The binder, an antibody Fv, covers a mostly helical surface of a STAS domain-containing protein from Bacilli, along with a short stretch of adjoining loop. Polar and charged side chains share this surface with scattered hydrophobic ones.

Target: MIKDTAFYTINVNSLKKEVEMEVSGTFTPEKAGAFIEEYTNKVNTINAADFTLRLDCRSLDVVTQQQIPELEKCYALYHESGFKKVVFEIHNNSIVKMQLNRLARKAGLTNVEISEV

Starting design: VH: DVQLQESGPSLVKPSQTLSLTCSVTGDSVGRGIWSWIRKFPGNRLEYMGYVFRFGDTYYNPSLKSRISITRDTSKNQYYLDLNSVTTEDTATYYCANLRKNYWGQGTLVTVSA VL: DIVLTQSPATLSVTPGNSVSLSCRASQSIENYLHWYQQKSHESPRLLIKAATLLMSGIPSRFSGSGSGTDFTLSINSVETEDFGMYFCQQFRSLPYTFGGGTKLEIK

Here is the predicted structure of the unmutated complex.
């Protein structure tokens, strides 16, 4: 019954000094573990303090109550990585912007930018 | 400054459970990925597994179902339990956060009747 | 599991001379390789990250090269504090694995 709809891309762009990422869909425990492994290993190929993490969140219409725990896990992971800056790219959506900022404050992530495009 | 320190028994009998504690100061075990690594006599190193925030774990298949890694954020500690030990589990055990390059000093555990 | 084979097992050198230590992977690990130094009764010390990135506080006489399956740690003008064990470690996939080590000792 439950289908794995997990999708993510992680691209280290050394010329721009950015890690470009998108994460969406529903993750099984196995797929969540695979994401953590790939993310951690790729970030370990760089000095994250010199890099910006850029997340493409333009497919996000609203943060649901069901999504909050997963996003908190992601924010914790990004905070621990030590990036110079974390940028969330969203469509023009004041509700999503408020939700993402609230989650960043809760996670203690002070170097966050929400970029509306 | 961040410090990791292993503690636990230095001698364990075969078939018992080996239980170690890693005490962390200067950072929170509630964040990041916290690992156990061991070094056998003869200098062979083995990655044992990790615990991550929210209870996610990874265990090396070589340890089968014998291993459990847990944490207690209120004490700022994380733990290794290794069941049904044999003399082949004699090693120096390290706690580590590899991402942040934190290592404990290591603790030698001998498994002997 | 990805097997890392280090050679030589022991390398004897007179201080001041230069050495190279080899690490070979059983399959491509791209640049997902770390080099550690470990002296007696100490924890491992990360020297080189991701095959080539020198860690802060590590002397510039250390350098790393290679990618794919063949990797080299080079030490120019070995100093007495450099003697000890050297391990490579892959982080391309879990379980992470280590090489068997090269012991660097005084000739």
């Amino acid at each position: 019954m439950i289908k794995d709809t997990a999708f993510y891309t992680i691209n280290v762009n050394s010329l721009k000094k950015e890690v470009e990422m998108e994460v969406s869909g529903t993750f099984t425990p196995e797929k969540a573990g695979a994401f953590i492994e790939e993310y951690t290993n790729k970030v370990n190929t760089i000095n994250a303090a010199d890099f910006t993490l850029r997340l493409d969140c333009r497919s996000l219409d609203v943060v649901t109550q069901q999504q909050i725990p997963e996003l908190e896990k992601c924010y914790a992971l990004y905070h621990e990585s030590g990036f110079k800056k974390v940028v969330f790219e969203i469509h023009n959506n004041s509700i999503v912007k408020m939700q993402l900022n609230r989650l960043a404050r809760k996670a203690g992530l002070t170097n966050v930018e929400i970029s509306e495009v | 400054d961040v410090q990791l320190q292993e503690s636990g028994p230095s001698l364990v009998k075969p078939s018992q459970t080996l239980s170690l504690t890693c005490s962390v100061t200067g950072d929170s075990v509630g964040r990041g990925i916290w690992s156990w690594i061991r070094k056998f006599p003869g200098n062979r190193l083995e990655y044992m597994g990790y615990v991550f925030r929210f209870g996610d774990t990874y265990y090396n298949p070589s340890l089968k179902s014998r291993i459990s890694i847990t944490r207690d954020t209120s004490k700022n500690q994380y733990y290794l339990d290794l069941n049904s030990v044999t003399t082949e589990d004699t090693a120096t055990y390290y706690c580590a956060n590899l991402r942040k390059n934190y290592w404990g000093q290591g603790t030698l555990v001998t498994v002997s009747a | 599991d990805i097997v890392l084979t280090q050679s030589p097992a022991t390398l004897s050198v007179t201080p001041g001379n230069s050495v190279s230590l080899s690490c070979r992977a059983s399959q491509s690990i791209e640049n997902y390789l770390h080099w550690y130094q470990q002296k007696s009764h100490e924890s491992p010390r990360l020297l080189i990250k991701a095959a080539t990135l020198l860690m802060s506080g590590i002397p510039s006489r250390f350098s790393g090269s290679g990618s794919g399956t063949d990797f080299t740690l080079s030490i120019n003008s070995v100093e007495t504090e450099d003697f000890g064990m050297y391990f490579c470690q892959q982080f391309r996939s879990l379980p992470y694995t280590f090489g068997g080590g090269t012991k660097l000792e005084i000739k």

Binder residues carry H: for the heavy chain or L: for the light chain, and target residues have no prefix. Numbering is sequential along each chain rather than following an antibody scheme. At the start, the light chain lies along the stretch from Glu37 to Ile46, while the heavy chain meets Ile36 and the helical residues from Glu72 to Ser81.

All structures and outcomes here are computed predictions, not measurements. Each variant is built on and compared with the reference, the best design so far.

## Variant 1: L:K49R and L:Y96F

The framework residue L:Lys49 rests against Asn44 and hydrogen-bonds to the Ile46 backbone, while L:Tyr96 in CDR-L3 contacts and hydrogen-bonds to Asn41. With arginine and phenylalanine in their places, the variant is far inferior by the score. The binder cannot be placed reliably on the target, so no contacts explain the drop, and neither mutation can be blamed alone.

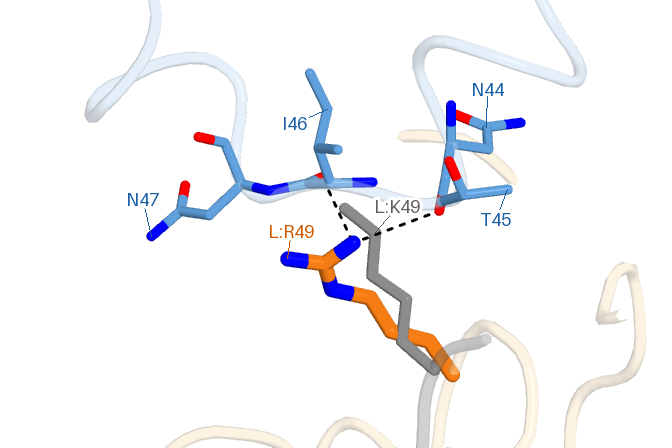
L:K49R is shown near Asn44, Thr45 and Ile46, with the old side chain gray, the new one orange and target residues blue. These views use one predicted model apiece and draw its polar contacts as dashes; a bond that most other predictions lack is treated as absent in the text.

## Variant 2: H:R53F

H:Arg53 in CDR-H2, which lies against Ala76, becomes phenylalanine. This variant is superior by the score and becomes the reference. The ring touches Lys73, Ala76 and Leu77, and H:Arg99 gains a hydrogen bond to the Glu80 backbone. A neutral ring probably suits these nonpolar groups, including the lysine's hydrocarbon stem, better than another positive charge does.

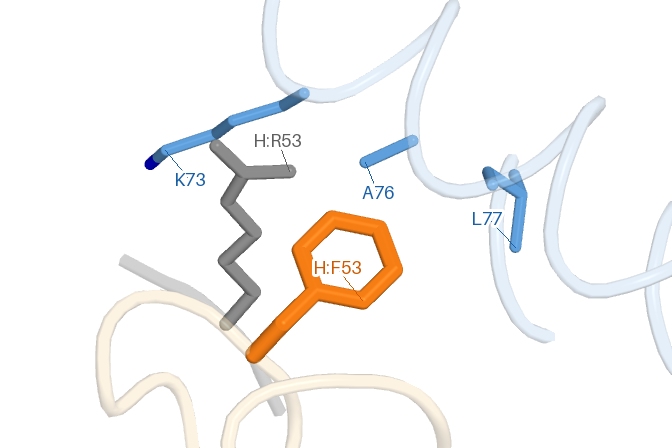
H:R53F is shown with Lys73, Ala76 and Leu77.

## Variant 3: H:R99F and L:L94Y

H:Arg99 in CDR-H3 bonds to the Glu80 backbone and touches Ser81. L:Leu94 in CDR-L3 contacts Glu37 and hydrogen-bonds to it through its own backbone. By the score the double mutant is superior, and both mutations carry forward.

H:Phe99 spans Thr40, Val43, Asn44 and Ser81, while L:Tyr94 keeps the leucine's contacts. L:Leu53 now reaches Ile46, though H:Phe54 leaves Glu72 and H:Asp56 loses its salt bridge to Lys73. Bridging two helices with a ring may help, but this variant does not separate the mutations.

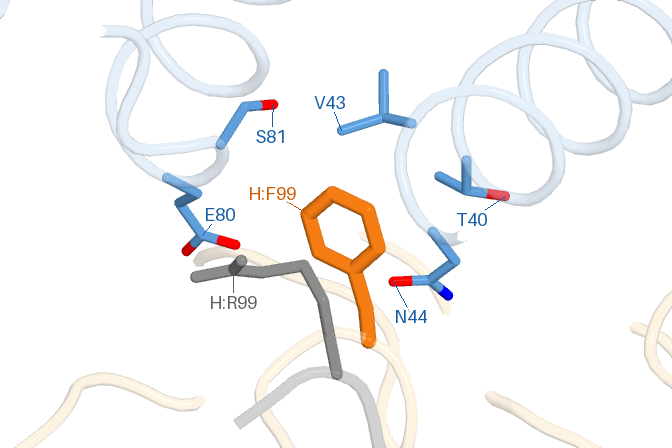
H:R99F is shown among Thr40, Val43, Asn44, Glu80 and Ser81.

## Variant 4: H:F99V and L:Y96S

Small side chains replace H:Phe99, set among Thr40, Val43, Asn44 and Ser81, and L:Tyr96, bonded to Asn41. The result is far inferior by the score. Valine only grazes Thr40 and Asn44, serine makes no lasting contact, and the backbone hydrogen bonds from L:Arg92 to Asn41 and L:Tyr94 to Glu37 disappear. Removing both rings likely leaves the middle of the interface underfilled.

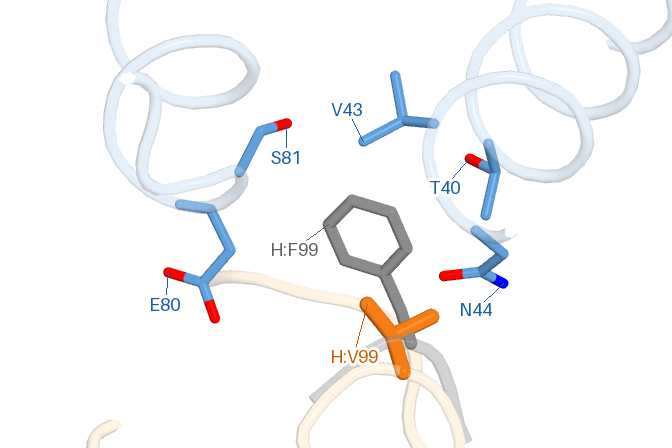
H:F99V appears with Thr40, Val43, Asn44 and Ser81.

## Variant 5: L:N31G and L:R92L

L:Asn31 in CDR-L1 brushes Thr45, and L:Arg92 in CDR-L3 bonds to Asn41 through its backbone. Changing them to glycine and leucine gives an inferior design by the score. Glycine loses the faint contact, while leucine preserves the hydrogen bond. These small differences do not explain the decline.

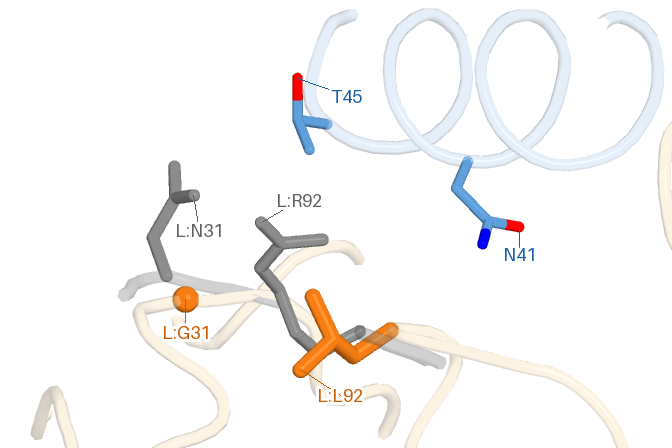
L:R92L and L:N31G are drawn with Asn41 and Thr45.

## Variant 6: L:Y96F

This mutation removes only the hydroxyl of L:Tyr96, which sits against Asn41 and hydrogen-bonds to it. The variant is inferior by the score. Phenylalanine hardly reaches Asn41, and Glu37 trades its bond with the L:Tyr94 backbone for one with H:Tyr50. The hydroxyl appears to secure the ring against the asparagine.

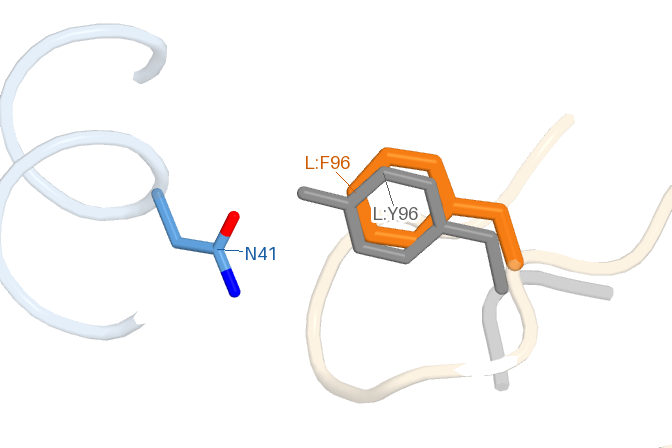
L:Y96F is shown beside Asn41.

## Variant 7: L:F91I

L:Phe91 in CDR-L3 covers Asn41, Asn44 and Thr45, and its backbone hydrogen-bonds to Asn41. Isoleucine here proves far inferior by the score, and the prediction yields no trustworthy arrangement of the complex. A shorter, branched side chain may be unable to replace a flat ring along the helix, though no contacts are available to confirm this.

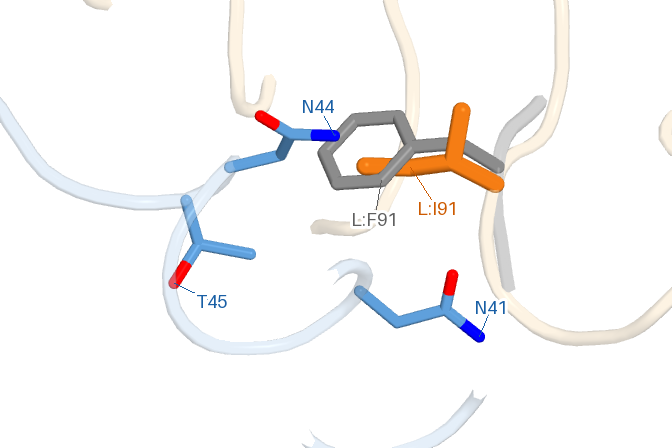
L:F91I is drawn with Asn41, Asn44 and Thr45.

## Variant 8: L:S93H

Histidine replaces L:Ser93, a CDR-L3 residue in faint contact with Glu37 and Asn41. By the score the variant is about level with the reference, which stays. Histidine finds no stable partner, and Glu37 again switches its hydrogen bond from L:Tyr94 to H:Tyr50. This side chain probably contributes little to the interface.

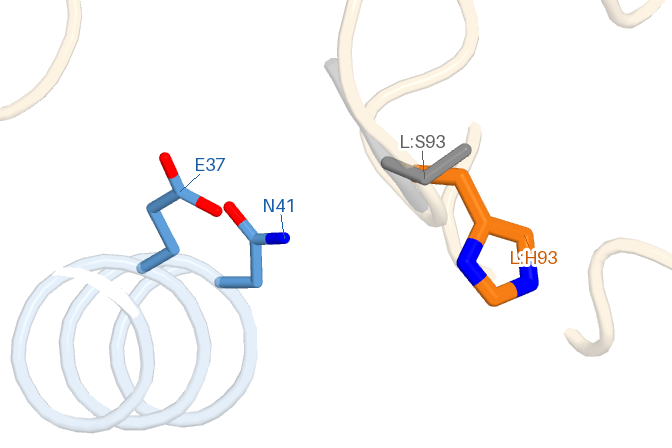
L:S93H appears near Glu37 and Asn41.

## Variant 9: L:Y32Q and L:K49Y

L:Tyr32 in CDR-L1 lies across Asn41, Lys42 and Thr45, while L:Lys49 touches Asn44 and bonds to the Ile46 backbone. Glutamine and tyrosine at these positions make the design far inferior by the score. Glutamine merely skims the old ring's partners, and L:Tyr49 touches Ile46 without the hydrogen bond. L:Leu53 leaves Ile46, although H:Asp56 regains its salt bridge to Lys73. Both the thinner packing and the missing bond could contribute.

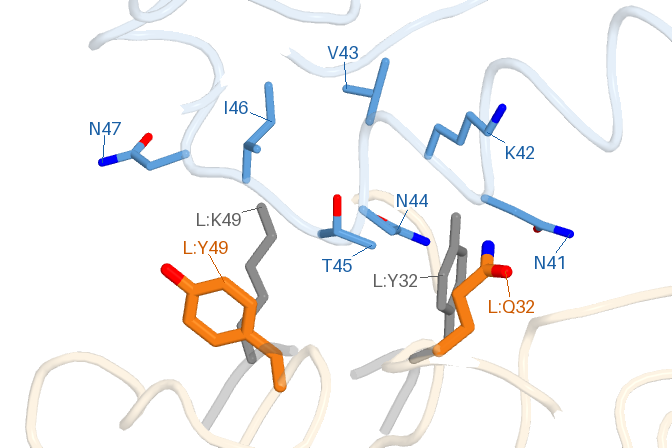
L:K49Y and L:Y32Q are shown along the stretch from Asn41 to Asn47.

## Variant 10: H:F99R

H:Phe99, touching Thr40, Val43, Asn44 and Ser81, reverts to arginine while L:Tyr94 stays. The reversion is inferior by the score. Arginine bonds to the Glu80 and Ser81 backbones and still touches Ser81, but leaves the other helix, and L:Leu53 loses Ile46. This isolates a benefit from H:Phe99, whose packing seems to outweigh those hydrogen bonds.

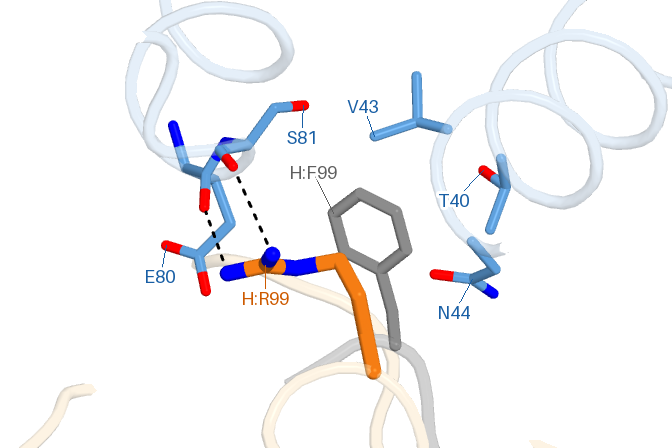
H:F99R is drawn among Thr40, Val43, Asn44, Glu80 and Ser81.

## Variant 11: H:F54W

H:Phe54 in CDR-H2 leans on Lys73 and is enlarged to tryptophan. The score is essentially unchanged, so the reference stands. Tryptophan touches the same lysine and gains no other partner, suggesting that its extra surface goes unused.

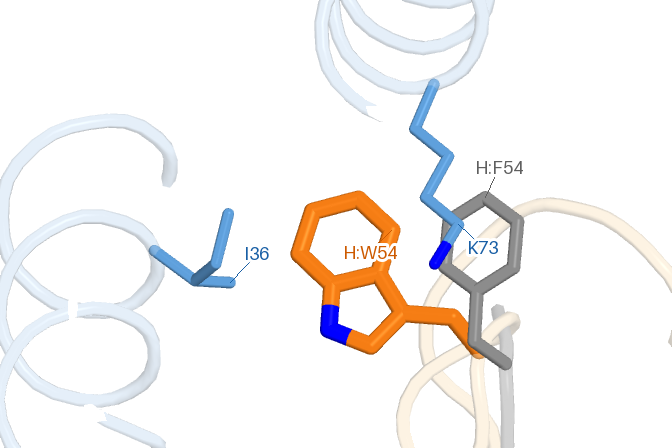
H:F54W is shown with Ile36 and Lys73.

## Variant 12: L:S93L

L:Ser93, just in reach of Glu37 and Asn41, now becomes leucine. Variant and reference are comparable by the score, and serine is kept. Leucine only grazes Asn41, while Glu37 bonds to H:Tyr50 instead of L:Tyr94. A hydrophobic side chain apparently finds little to bury here.

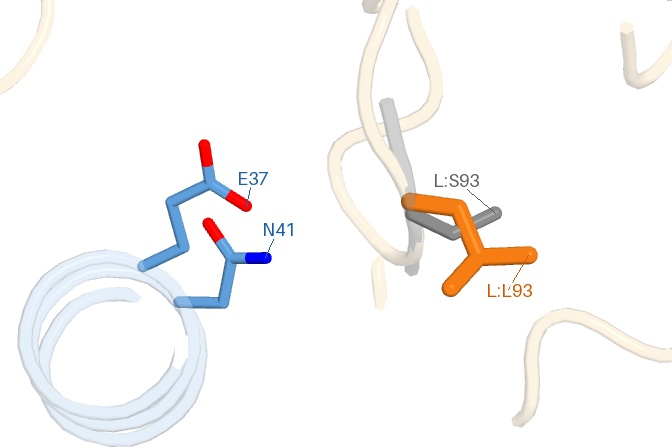
L:S93L is drawn near Glu37 and Asn41.

## Variant 13: H:D56V

H:Asp56 in CDR-H2 has no persistent target contact in the reference. Its replacement by valine is superior by the score and gives the new reference. Valine meets Pro29, H:Tyr50 both contacts and hydrogen-bonds to Glu37, and H:Phe54 reaches Glu70. In exchange, H:Phe53 leaves Ala76, L:Lys49 leaves Asn44, and L:Arg92 loses its bond to Asn41. Trading an unpaired charge for a nonpolar contact plausibly helps, though the wider rearrangement may matter too.

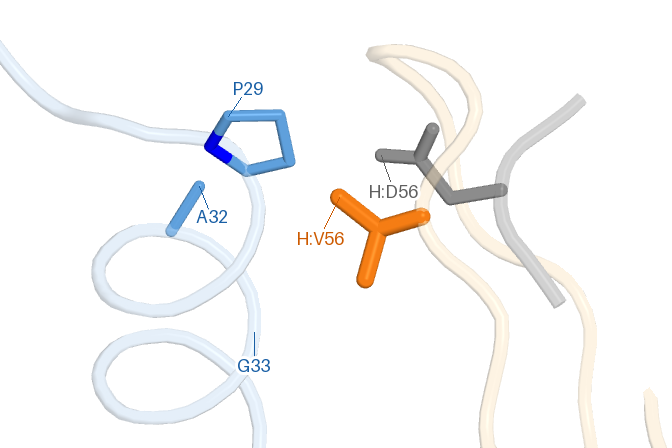
H:D56V appears with Pro29, Ala32 and Gly33.

## Variant 14: H:F54R

Arginine replaces H:Phe54, which now rests on Glu70. The two designs are roughly equal by the score, and the mutation is not kept. Arginine maintains the contact and adds a salt bridge to Glu70. The cost of taking water away from the charges may cancel the benefit of pairing them.

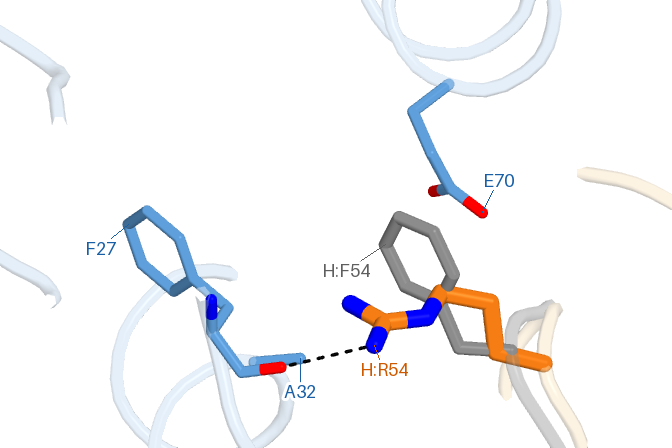
H:F54R is shown with Phe27, Ala32 and Glu70.

## Variant 15: H:Y58H

H:Tyr58 in CDR-H2 makes only glancing contact with Glu37. With histidine there, the design is inferior by the score. Histidine hydrogen-bonds to Glu37, H:Phe52 gains Gly33 and H:Phe53 gains Ile36, but H:Tyr50 no longer packs against Glu37. That loss may offset the gains, although the contacts offer no clear explanation.

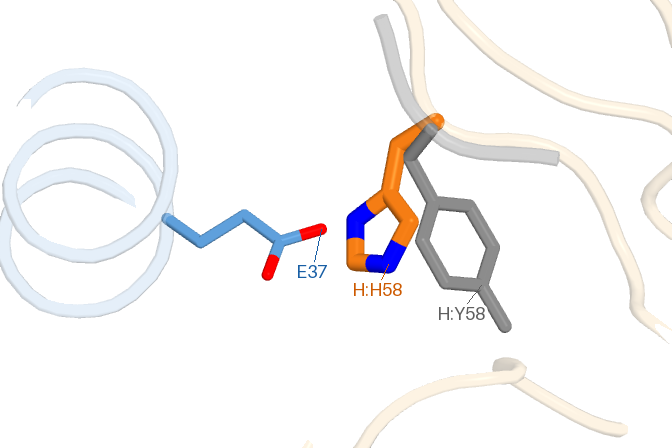
H:Y58H is drawn beside Glu37.

## Variant 16: H:F99S

H:Phe99, still spanning Thr40, Val43, Asn44 and Ser81, shrinks to serine. By the score this is inferior to the reference. Serine offers just a hydrogen bond to Asn44. Elsewhere, H:Tyr50 releases Glu37 and H:Phe54 releases Glu70, while H:Phe52 regains Leu77, L:Lys49 regains Asn44 and L:Arg92 bonds to Asn41 again. As with arginine, hydrogen bonding seems a poor substitute for filling the space between the helices.

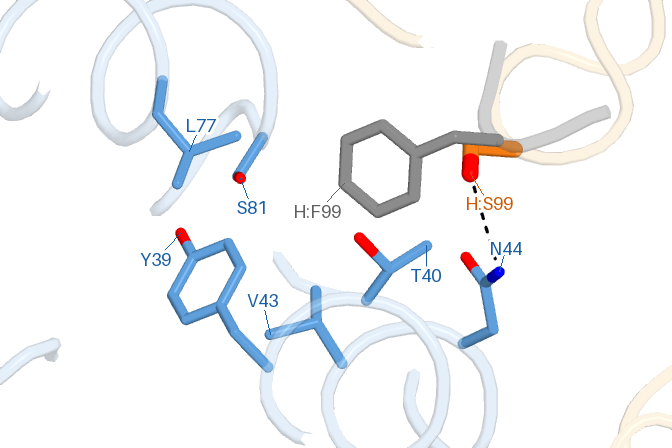
H:F99S is shown among Tyr39, Thr40, Val43, Asn44, Leu77 and Ser81.

## Variant 17: L:Y32G

Glycine removes the side chain of L:Tyr32, which covers Asn41 and Thr45. The variant comes out inferior by the score. Glycine holds no contact, L:Phe91 loses its bond to Asn41, L:Tyr96 its packing there, and H:Phe99 its contact with Asn44. Gains between L:Asn31 and Thr45, L:Lys49 and Asn44, and L:Arg92 and Asn41 do not compensate. The tyrosine probably helps seat its neighbours as well as covering the helix.

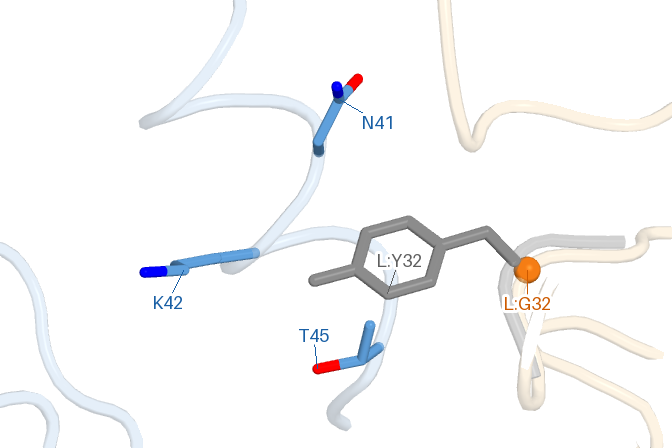
L:Y32G appears with Asn41, Lys42 and Thr45.

## Variant 18: L:S93N

L:Ser93, lightly brushing Asn41, becomes asparagine. The score hardly moves, and the reference is retained. Asparagine makes no consistent contact. Taken with histidine and leucine, this suggests a tolerant position.

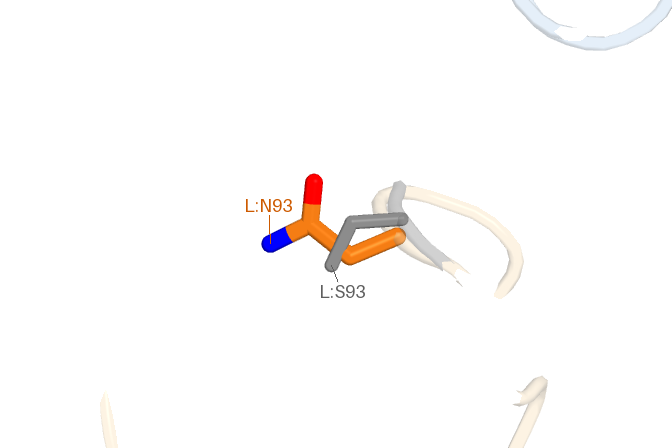
L:S93N is shown with no target residue close enough to draw.

## The resulting design

The best design is variant 13, carrying H:R53F, H:D56V, H:R99F and L:L94Y. It is far superior to the starting design by the score, and its interface is predicted with confidence.

Final design: VH: DVQLQESGPSLVKPSQTLSLTCSVTGDSVGRGIWSWIRKFPGNRLEYMGYVFFFGVTYYNPSLKSRISITRDTSKNQYYLDLNSVTTEDTATYYCANLFKNYWGQGTLVTVSA VL: DIVLTQSPATLSVTPGNSVSLSCRASQSIENYLHWYQQKSHESPRLLIKAATLLMSGIPSRFSGSGSGTDFTLSINSVETEDFGMYFCQQFRSYPYTFGGGTKLEIK

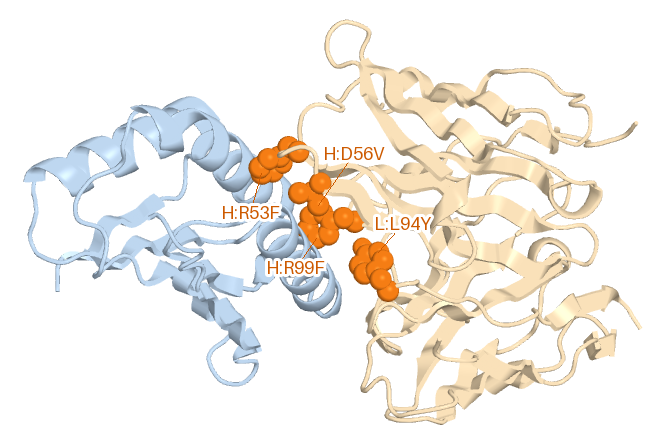
The final complex shows the target in pale blue and the binder in pale orange, with side chains that differ from the start as orange spheres.

## What the target wants from a binder

The predictions favor aromatic side chains around Asn41, Asn44 and Thr45, even though this helical face is polar. L:Tyr32 and L:Phe91 cover it, L:Tyr96 adds a hydroxyl for Asn41, and H:Phe99 extends the packing across to Ser81. L:Lys49 bonds to the adjoining loop and seems worth keeping, although it is only mutated alongside other positions. The separate value of L:Tyr94 is likewise unresolved.

In CDR-H2, the predictions favor nonpolar residues over the original charges at two positions: H:Phe53, which ends up against Lys73 and Cys74, and H:Val56 against Pro29. H:Tyr58 is preferred to histidine. H:Phe54 can give way to other large side chains, and L:Ser93 accepts varied ones, with no clear change in predicted binding.

The changes to avoid are shrinking the central rings, removing the L:Tyr96 hydroxyl, and trading broad packing for isolated hydrogen bonds. On this surface, the predictions favor keeping the helices well covered over simply adding polar contacts.